The target is redox-active disulfide protein 2 from Shewanella.

Target sequence: MLYLQGNNMKRVSVLGDCDKCKKTEEMFKDISEEMAVDLIVKKDTDPQSLVKFKVTKTPAVVIDGELVHSGSVPSRADIEEWLRD

Starting nanobody, numbered sequentially along the chain: QVQLQESGGGLVQAGGSLRLSCAASGSITRSGRTGWYRQAPGKEREFVAGINRDGRANYADSVKGRFTISRDNAKNTVYLQMNSLKPEDTAVYYCAVRSRIRLGDGVWLVTRSGYWGQGTQVTVSS

This is the structural model for those sequences.
Amino acid sequence: MLYLQGNNMKRVSVLGDCDKCKKTEEMFKDISEEMAVDLIVKKDTDPQSLVKFKVTKTPAVVIDGELVHSGSVPSRADIEEWLRD
Amino acid sequence: QVQLQESGGGLVQAGGSLRLSCAASGSITRSGRTGWYRQAPGKEREFVAGINRDGRANYADSVKGRFTISRDNAKNTVYLQMNSLKPEDTAVYYCAVRSRIRLGDGVWLVTRSGYWGQGTQVTVSS
């Protein structure tokens, strides 16, 4: 049974259904593997998520329920910082 | 149960080359992600290179252009070709398998594997 440990696992949602959104999702997967950290990542294509987080440009990144980025593919450095404890 | 065995380490002069091998035993899918990590004395283990199911490789900045990761699916083995070695590359090198698990509805779990090799020492003398 997989379940979240309450310490370091992050829940990342990449909002949008565009090619840049797909790239962003793949970067999270790749970088989490490089950093040897556990990650739950969701590709969220539901338009209501854009309304909920007031996102006007995709891709957008929501981490543990907080919008941290929108409007572009984030840099590798940004992703590393967000996944760091 | 998967067991990983690294080989190919040794002592080499700066500028030299080595090829590391990571042979897998037991059941391992070709879709698994295999990576090389290294740990120098007194330092944390760091990522070196990884190869995905499609053969796409990623590298740490410190080794780009010098190291090449590859996979031989027939031998269930992953290789790390290390060229232009520097004293800073001295470390114990480990291979590991990482997993991506589809949970449904666009959700993925990317989890560290508990499957690591025992390590192989690479020592680069000046």

All structures and binding effects described here come from computation, not measurement.

## Variant 1: G106L and L109I

Both substitutions lie in the binder's CDR3, where G106 grazes target E25, V41, K42 and K43, and L109 packs against target L2 and M9. Together they are predicted to make the binder hold the target less tightly. The variant has no reliable pose, so its contacts are unknown. The loop may need glycine's flexibility or leucine's shape. The starting design remains the parent.

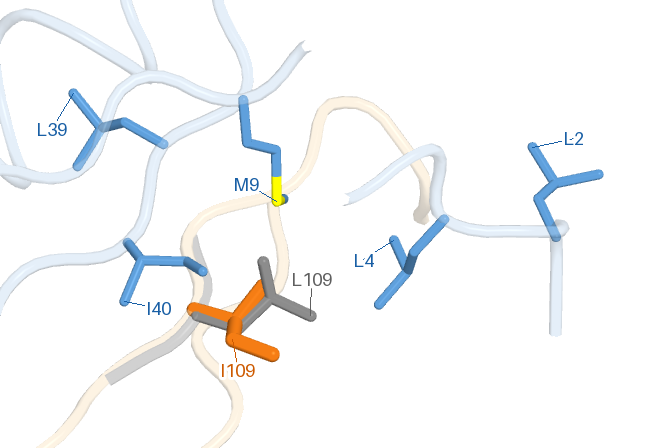
L109I beside target L2, M9 and I40, with the old side chain gray, the new one orange and target residues blue. The close-ups each come from a single predicted structure, whose polar contacts are dashed; the text follows the consensus of the predictions, so the two can differ.

## Variant 2: R100G and I101R

In CDR3, R100 forms salt bridges with target E26, D30 and E33 and rests against the like-charged target K29, while I101 brushes target L2. The predicted effect on binding is a large reduction, and no dependable pose emerges. Glycine cannot pair with the acidic helix, and an arginine one position along apparently does not compensate.

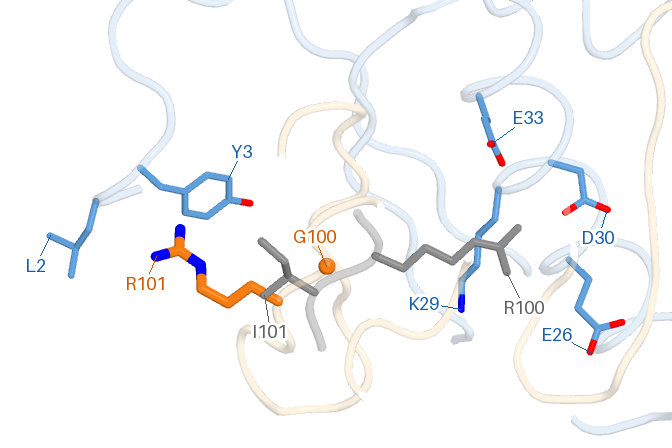
R100G and I101R with target L2, E26, K29, D30 and E33.

## Variant 3: D105N and L109T

CDR3 residue D105 lies at the edge of contact with target K42, and L109 sits against target L2 and M9. These substitutions weaken the modelled interaction and leave the pose uncertain. Removing a negative charge near lysine and shrinking a hydrophobic side chain are both plausible costs.

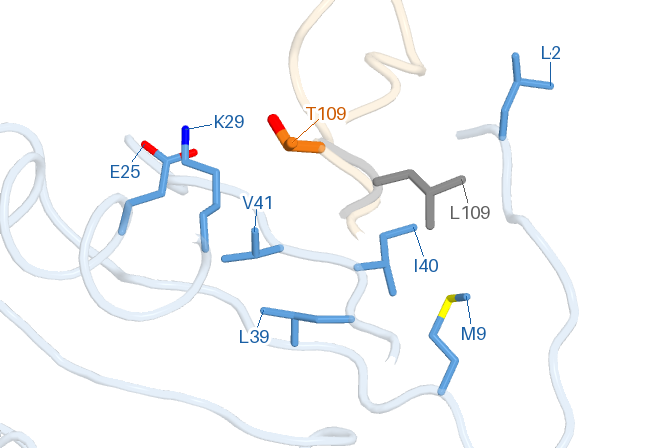
L109T with target L2, M9, L39 and I40.

## Variant 4: N58M and G106L

N58 in CDR2 makes marginal contact with target E34, as G106 does with target E25 and V41 to K43. This variant is predicted to bind far less tightly than the parent and cannot be placed reliably. Both variants containing G106L lose ground, which hints that the loop favors glycine, although each carries another substitution.

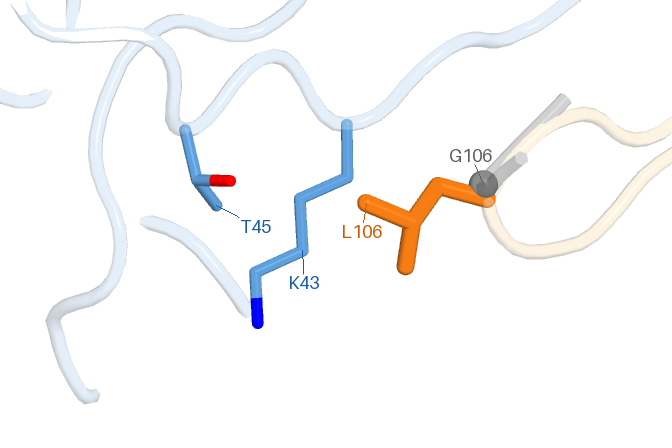
G106L near target K43 and T45.

## Variant 5: V110T and T111D

In CDR3, V110 packs against target K29 and E33 and pairs its backbone with target L39, while T111 hydrogen-bonds to target D38. The variant appears to bind much less strongly in the model, with no settled pose. Aspartate would probably repel target D38, and threonine puts a hydroxyl where valine offers nonpolar packing.

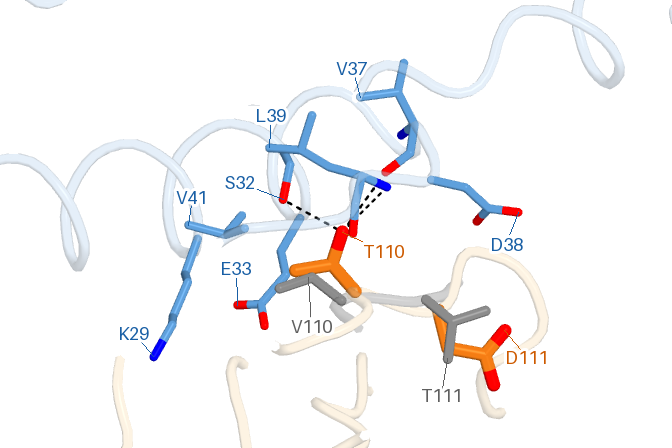
V110T and T111D with target K29, E33, D38 and L39.

## Variant 6: R100S and L109W

Binder R100 pairs with target E26, D30 and E33, and L109 contacts target L2 and M9. Replacing them greatly hurts predicted binding, and the pose is again unresolved. Serine gives up arginine's charge and reach, and tryptophan may be too bulky for the leucine site.

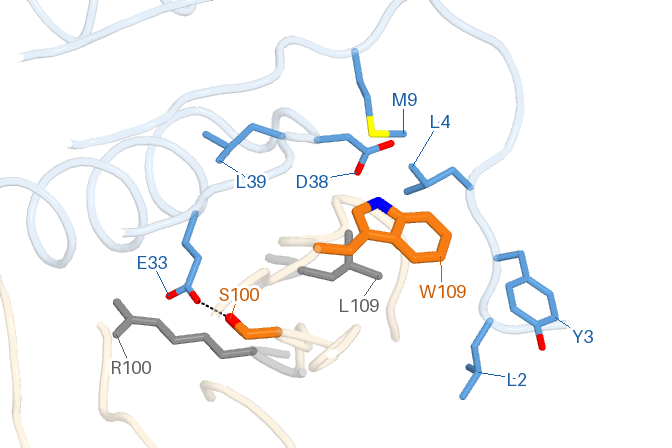
R100S and L109W with target L2, M9, E33 and D38.

## Variant 7: S31D and N52R

Neither S31 in CDR1 nor N52 in CDR2 has a persistent contact with the target. The pair is predicted to make the binder hold the target much more tightly. R52 forms salt bridges with target E26 and D30, D31 stays out of contact, and framework W116 now packs against target A36. Extra positive charge facing the acidic helix is the likely explanation, although R52 is not tested alone. This variant becomes the parent.

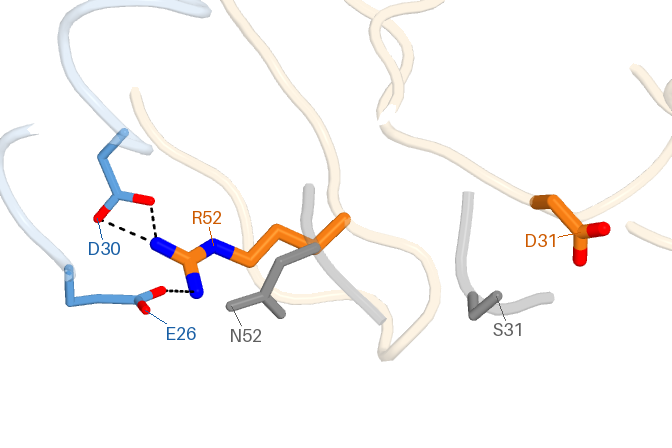
N52R and S31D with target E26 and D30.

## Variant 8: G32S and T111N

G32 in CDR1 has no lasting target contact, while T111 hydrogen-bonds to target D38. Judged against the parent, the predicted effect is neutral. S32 makes no contact, and N111 only skims target V37 and D38. Binder R33 loses its salt bridge to target D30, and binder R98 its bonds to target V37 and D38. These interactions, and the T111 hydrogen bond, therefore seem dispensable here. The parent is retained.

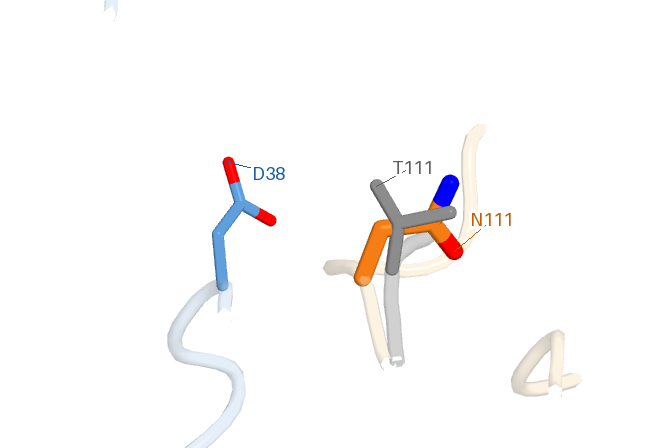
T111N beside target D38.

## Variant 9: N58S and T111L

In the parent, N58 hydrogen-bonds to target E34 and T111 to target D38. The substitutions greatly weaken the computed interaction. S58 keeps its hydrogen bond, but L111 only grazes target M9 and D38. Binder R112 gains packing against target A36 and D38, while the R98 salt bridge and W116 packing disappear. Since variant 8 tolerates losing the T111 bond, a nonpolar side chain beside a carboxylate is a likelier problem, though N58S may contribute.

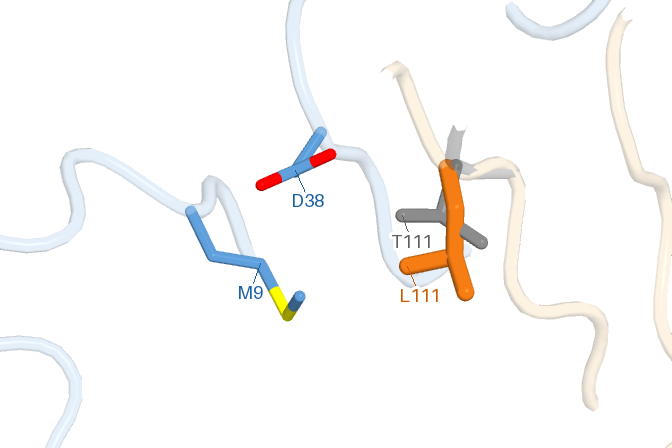
T111L with target M9 and D38.

## Variant 10: R52M and R100K

Binder R52 and R100 both form salt bridges with target E26 and D30, and R100 also reaches target E33. The variant is expected to bind far less tightly than the parent, and it has no trustworthy pose. Methionine removes a charge, while lysine keeps one but lacks arginine's broad hydrogen-bonding group. Either could loosen the hold on the helix.

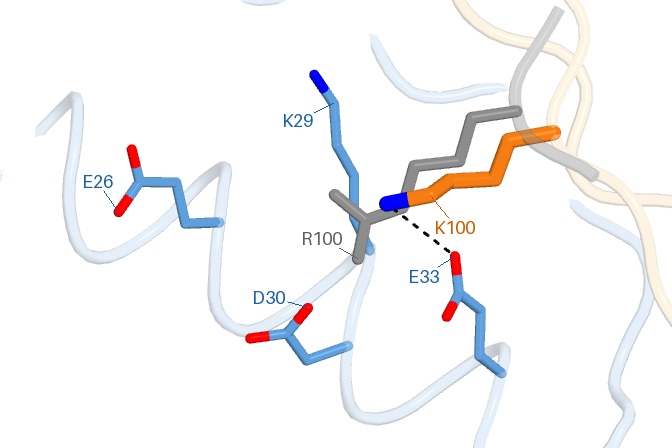
R100K with target E26, K29, D30 and E33.

## Variant 11: R98I and V107E

In CDR3, R98 packs against target E33 and A36, hydrogen-bonds to the target V37 backbone and forms a salt bridge with target D38. V107 rests on target K42. This variant appears to bind much more strongly in the model.

I98 keeps the packing without the polar bonds. E107 forms a salt bridge with target R11 and packs against target I40 and K42. Binder L103 now meets target I40 and binder D105 pairs with target K42, although V110 loses contact with target E33. An acid plausibly suits these basic strands, and isoleucine the small nonpolar site at target A36, but their contributions cannot be separated. This variant becomes the parent.

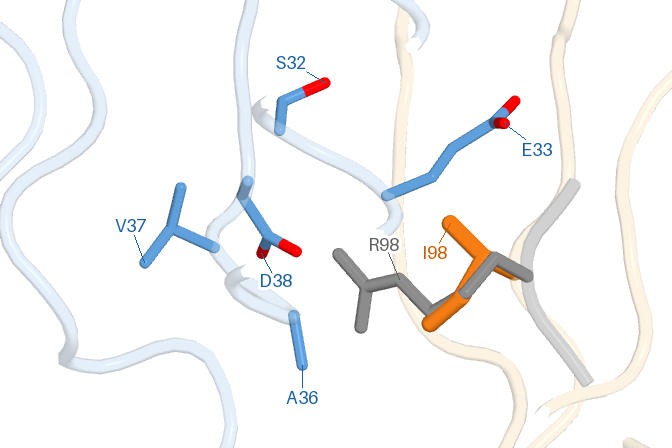
R98I with target E33, A36, V37 and D38.

## Variant 12: R33L and D105K

R33 in CDR1 forms salt bridges with target D30 and E33, and D105 forms one with target K42. The substitutions hurt predicted binding. L33 keeps only packing against target E33, K105 has no stable contact, and T111 loses its bond to target D38. Binder R52 and R56 form new salt bridges with target E33 and D30, respectively. Even so, removing a positive charge from the acidic helix and placing one near target K42 probably worsens the charge match.

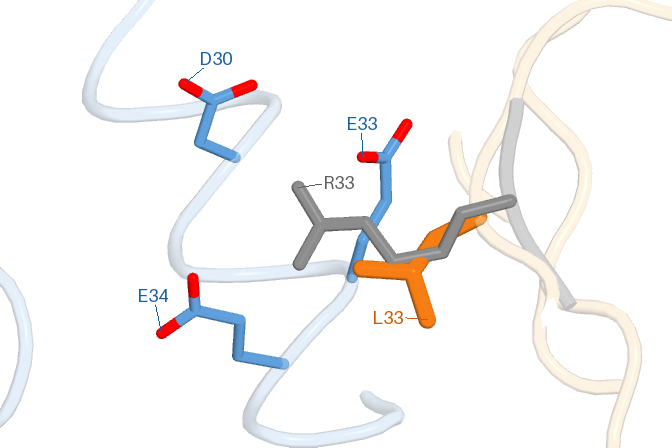
R33L with target D30, E33 and E34.

## Variant 13: D31W and L109I

Binder D31 has no regular target contact, and L109 packs against target M9. The pair is predicted to make the binder hold the target less tightly. W31 finds no partner, I109 only brushes target Y3, L39 and I40, and binder L103 loses its packing on target I40. As in variant 1, isoleucine's branching near the backbone may fit poorly, though an indirect effect of D31W remains possible.

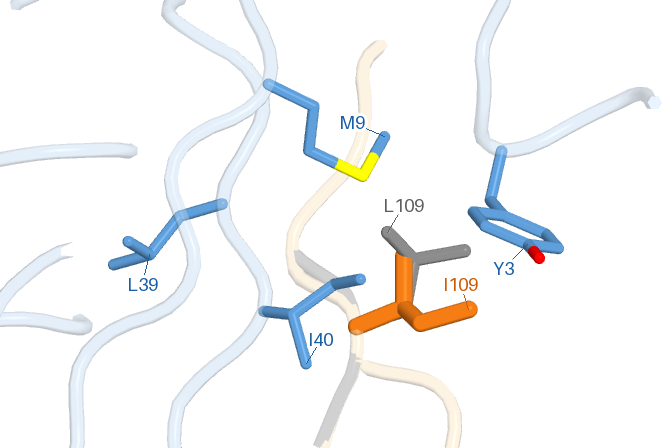
L109I with target Y3, M9, L39 and I40.

## Variant 14: D105Y and G114L

In CDR3, D105 pairs with target K42, while G114 makes no sustained contact. The computed effect on binding is a large reduction. Y105 and L114 make only glancing contact with target K42 and Y3, respectively. Binder I98 loses target A36, which R112 now contacts, and V110 regains target E33. Bulky replacements may shift the loop, but the contacts do not clearly explain the size of the drop.

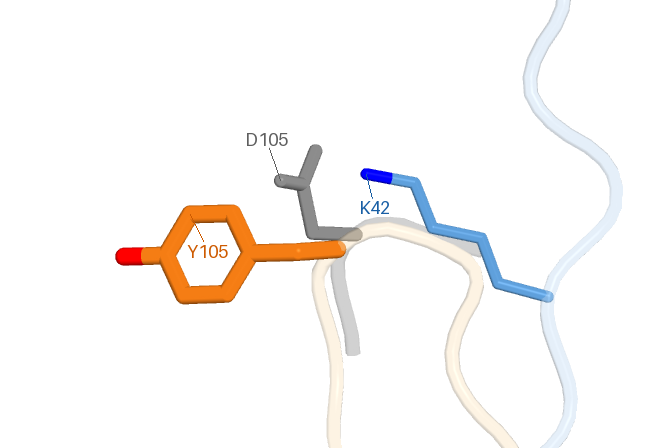
D105Y beside target K42.

## Variant 15: R100N and T111H

Binder R100 bridges to target E26, D30 and E33, and T111 hydrogen-bonds to target D38. These substitutions greatly weaken the predicted interaction. N100 offers just a hydrogen bond to target E33, whereas H111 keeps the D38 bond and adds packing against target Y3 and L4. New contacts from binder R52, L109 and V110 do not compensate. The lost R100 salt bridges are the likeliest cause, consistent with every earlier variant at that position.

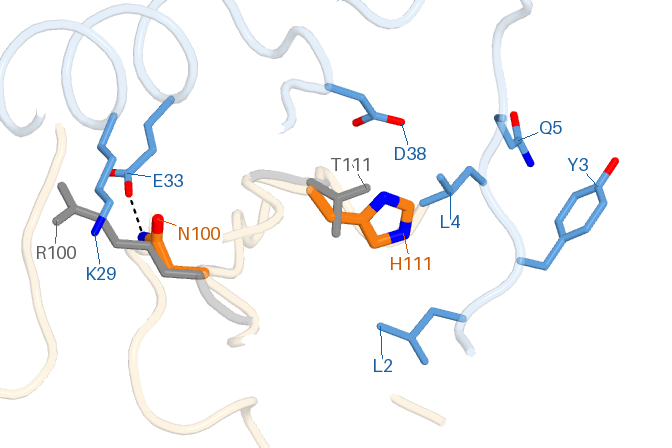
R100N and T111H with target Y3, L4, E33 and D38.

## Variant 16: W108R and V110I

CDR3 residues W108 and V110 pack against target K29 and form backbone hydrogen bonds with target V41 and L39, respectively. The variant is predicted to bind far less tightly than the parent. The backbone pairing survives and I110 adds contact with target E33, but R108 places a positive charge near target K29, and binder I98 loses target A36. Exchanging aromatic packing for charge repulsion probably accounts for much of the loss, though V110I may share in it.

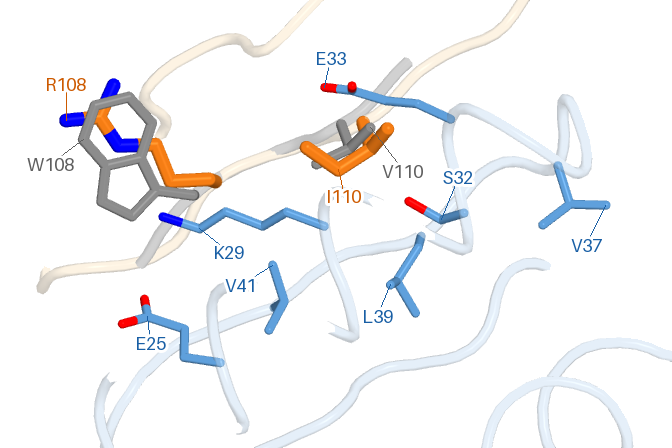
W108R and V110I with target K29, E33, L39 and V41.

## Variant 17: R33K and R112L

Binder R33 forms salt bridges with target D30 and E33, and R112 in CDR3 bonds to target D38 through its backbone. The variant appears to bind about as strongly as the parent in the model. L112 keeps the backbone bond, which needs no particular side chain. K33 retains only packing against target E33, but binder R52 gains a salt bridge there, which may compensate. The D105 salt bridge also lapses, suggesting that it is not essential. The parent is retained.

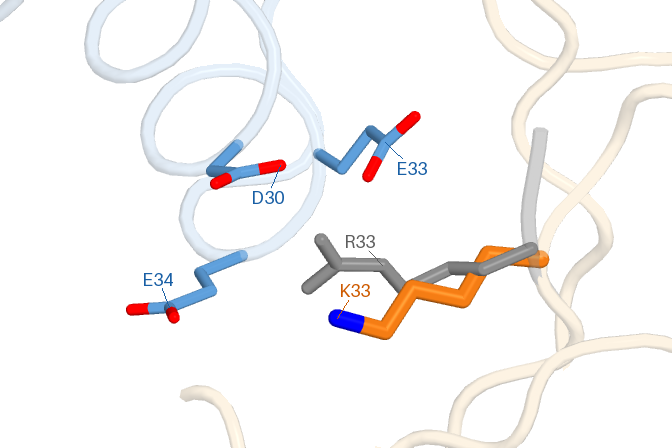
R33K with target D30, E33 and E34.

## Variant 18: R52T and T111S

In the parent, R52 forms a salt bridge with target D30, and T111 hydrogen-bonds to target D38. The substitutions hurt predicted binding. T52 has no persistent contact, and S111 scarcely reaches target D38. Because variant 8 tolerates losing the T111 bond, removal of the arginine is the more likely cause.

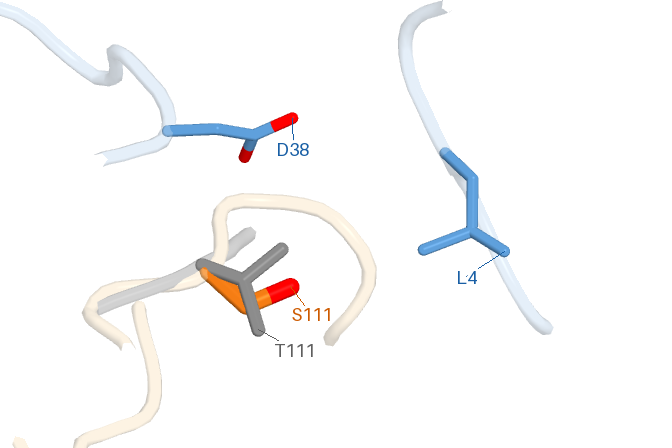
T111S with target L4 and D38.

## What the predictions favor

The best design is variant 11, which carries S31D, N52R, R98I and V107E. It is predicted to bind far better than the starting design, with a confidently modelled interface.

Final sequence: QVQLQESGGGLVQAGGSLRLSCAASGSITRDGRTGWYRQAPGKEREFVAGIRRDGRANYADSVKGRFTISRDNAKNTVYLQMNSLKPEDTAVYYCAVISRIRLGDGEWLVTRSGYWGQGTQVTVSS

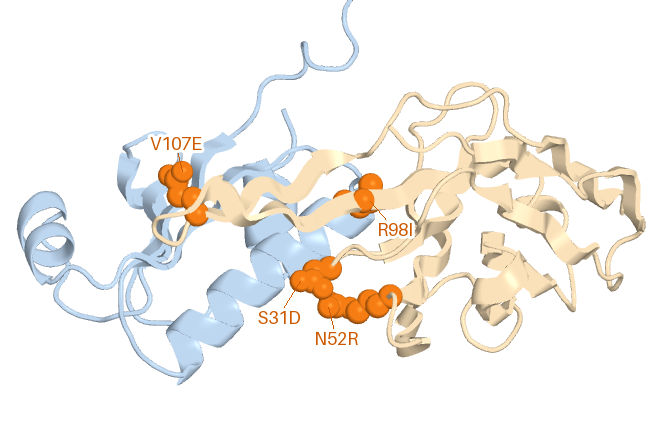
The final complex, with the target pale blue, the binder pale orange and side chains that differ from the start as orange spheres.

Substitutions are tested only in pairs, so preferences at single positions are inferences. The predictions favor long, positive side chains against the target's acidic helix at E26, D30 and E33, especially arginine at binder positions 100 and 52. Binder position 33 tolerates lysine. The basic target residues R11 and K42 call for the opposite charge, supplied by binder E107 and D105.

Between these regions, CDR3 pairs its backbone with target L39 and V41, and nonpolar side chains provide the packing. Binder W108 and V110 cover target K29, L109 meets target M9, L103 meets target I40, and I98 joins framework Y37 and W116 at target A36. Binder position 111 suits a polar, uncharged residue such as threonine or asparagine, while position 112 contributes through its backbone and accepts leucine.

The predictions disfavor replacing binder R100, R52 or L109, putting bulky residues in place of binder G106 or G114, and setting like charges beside target K29, D38 or K42.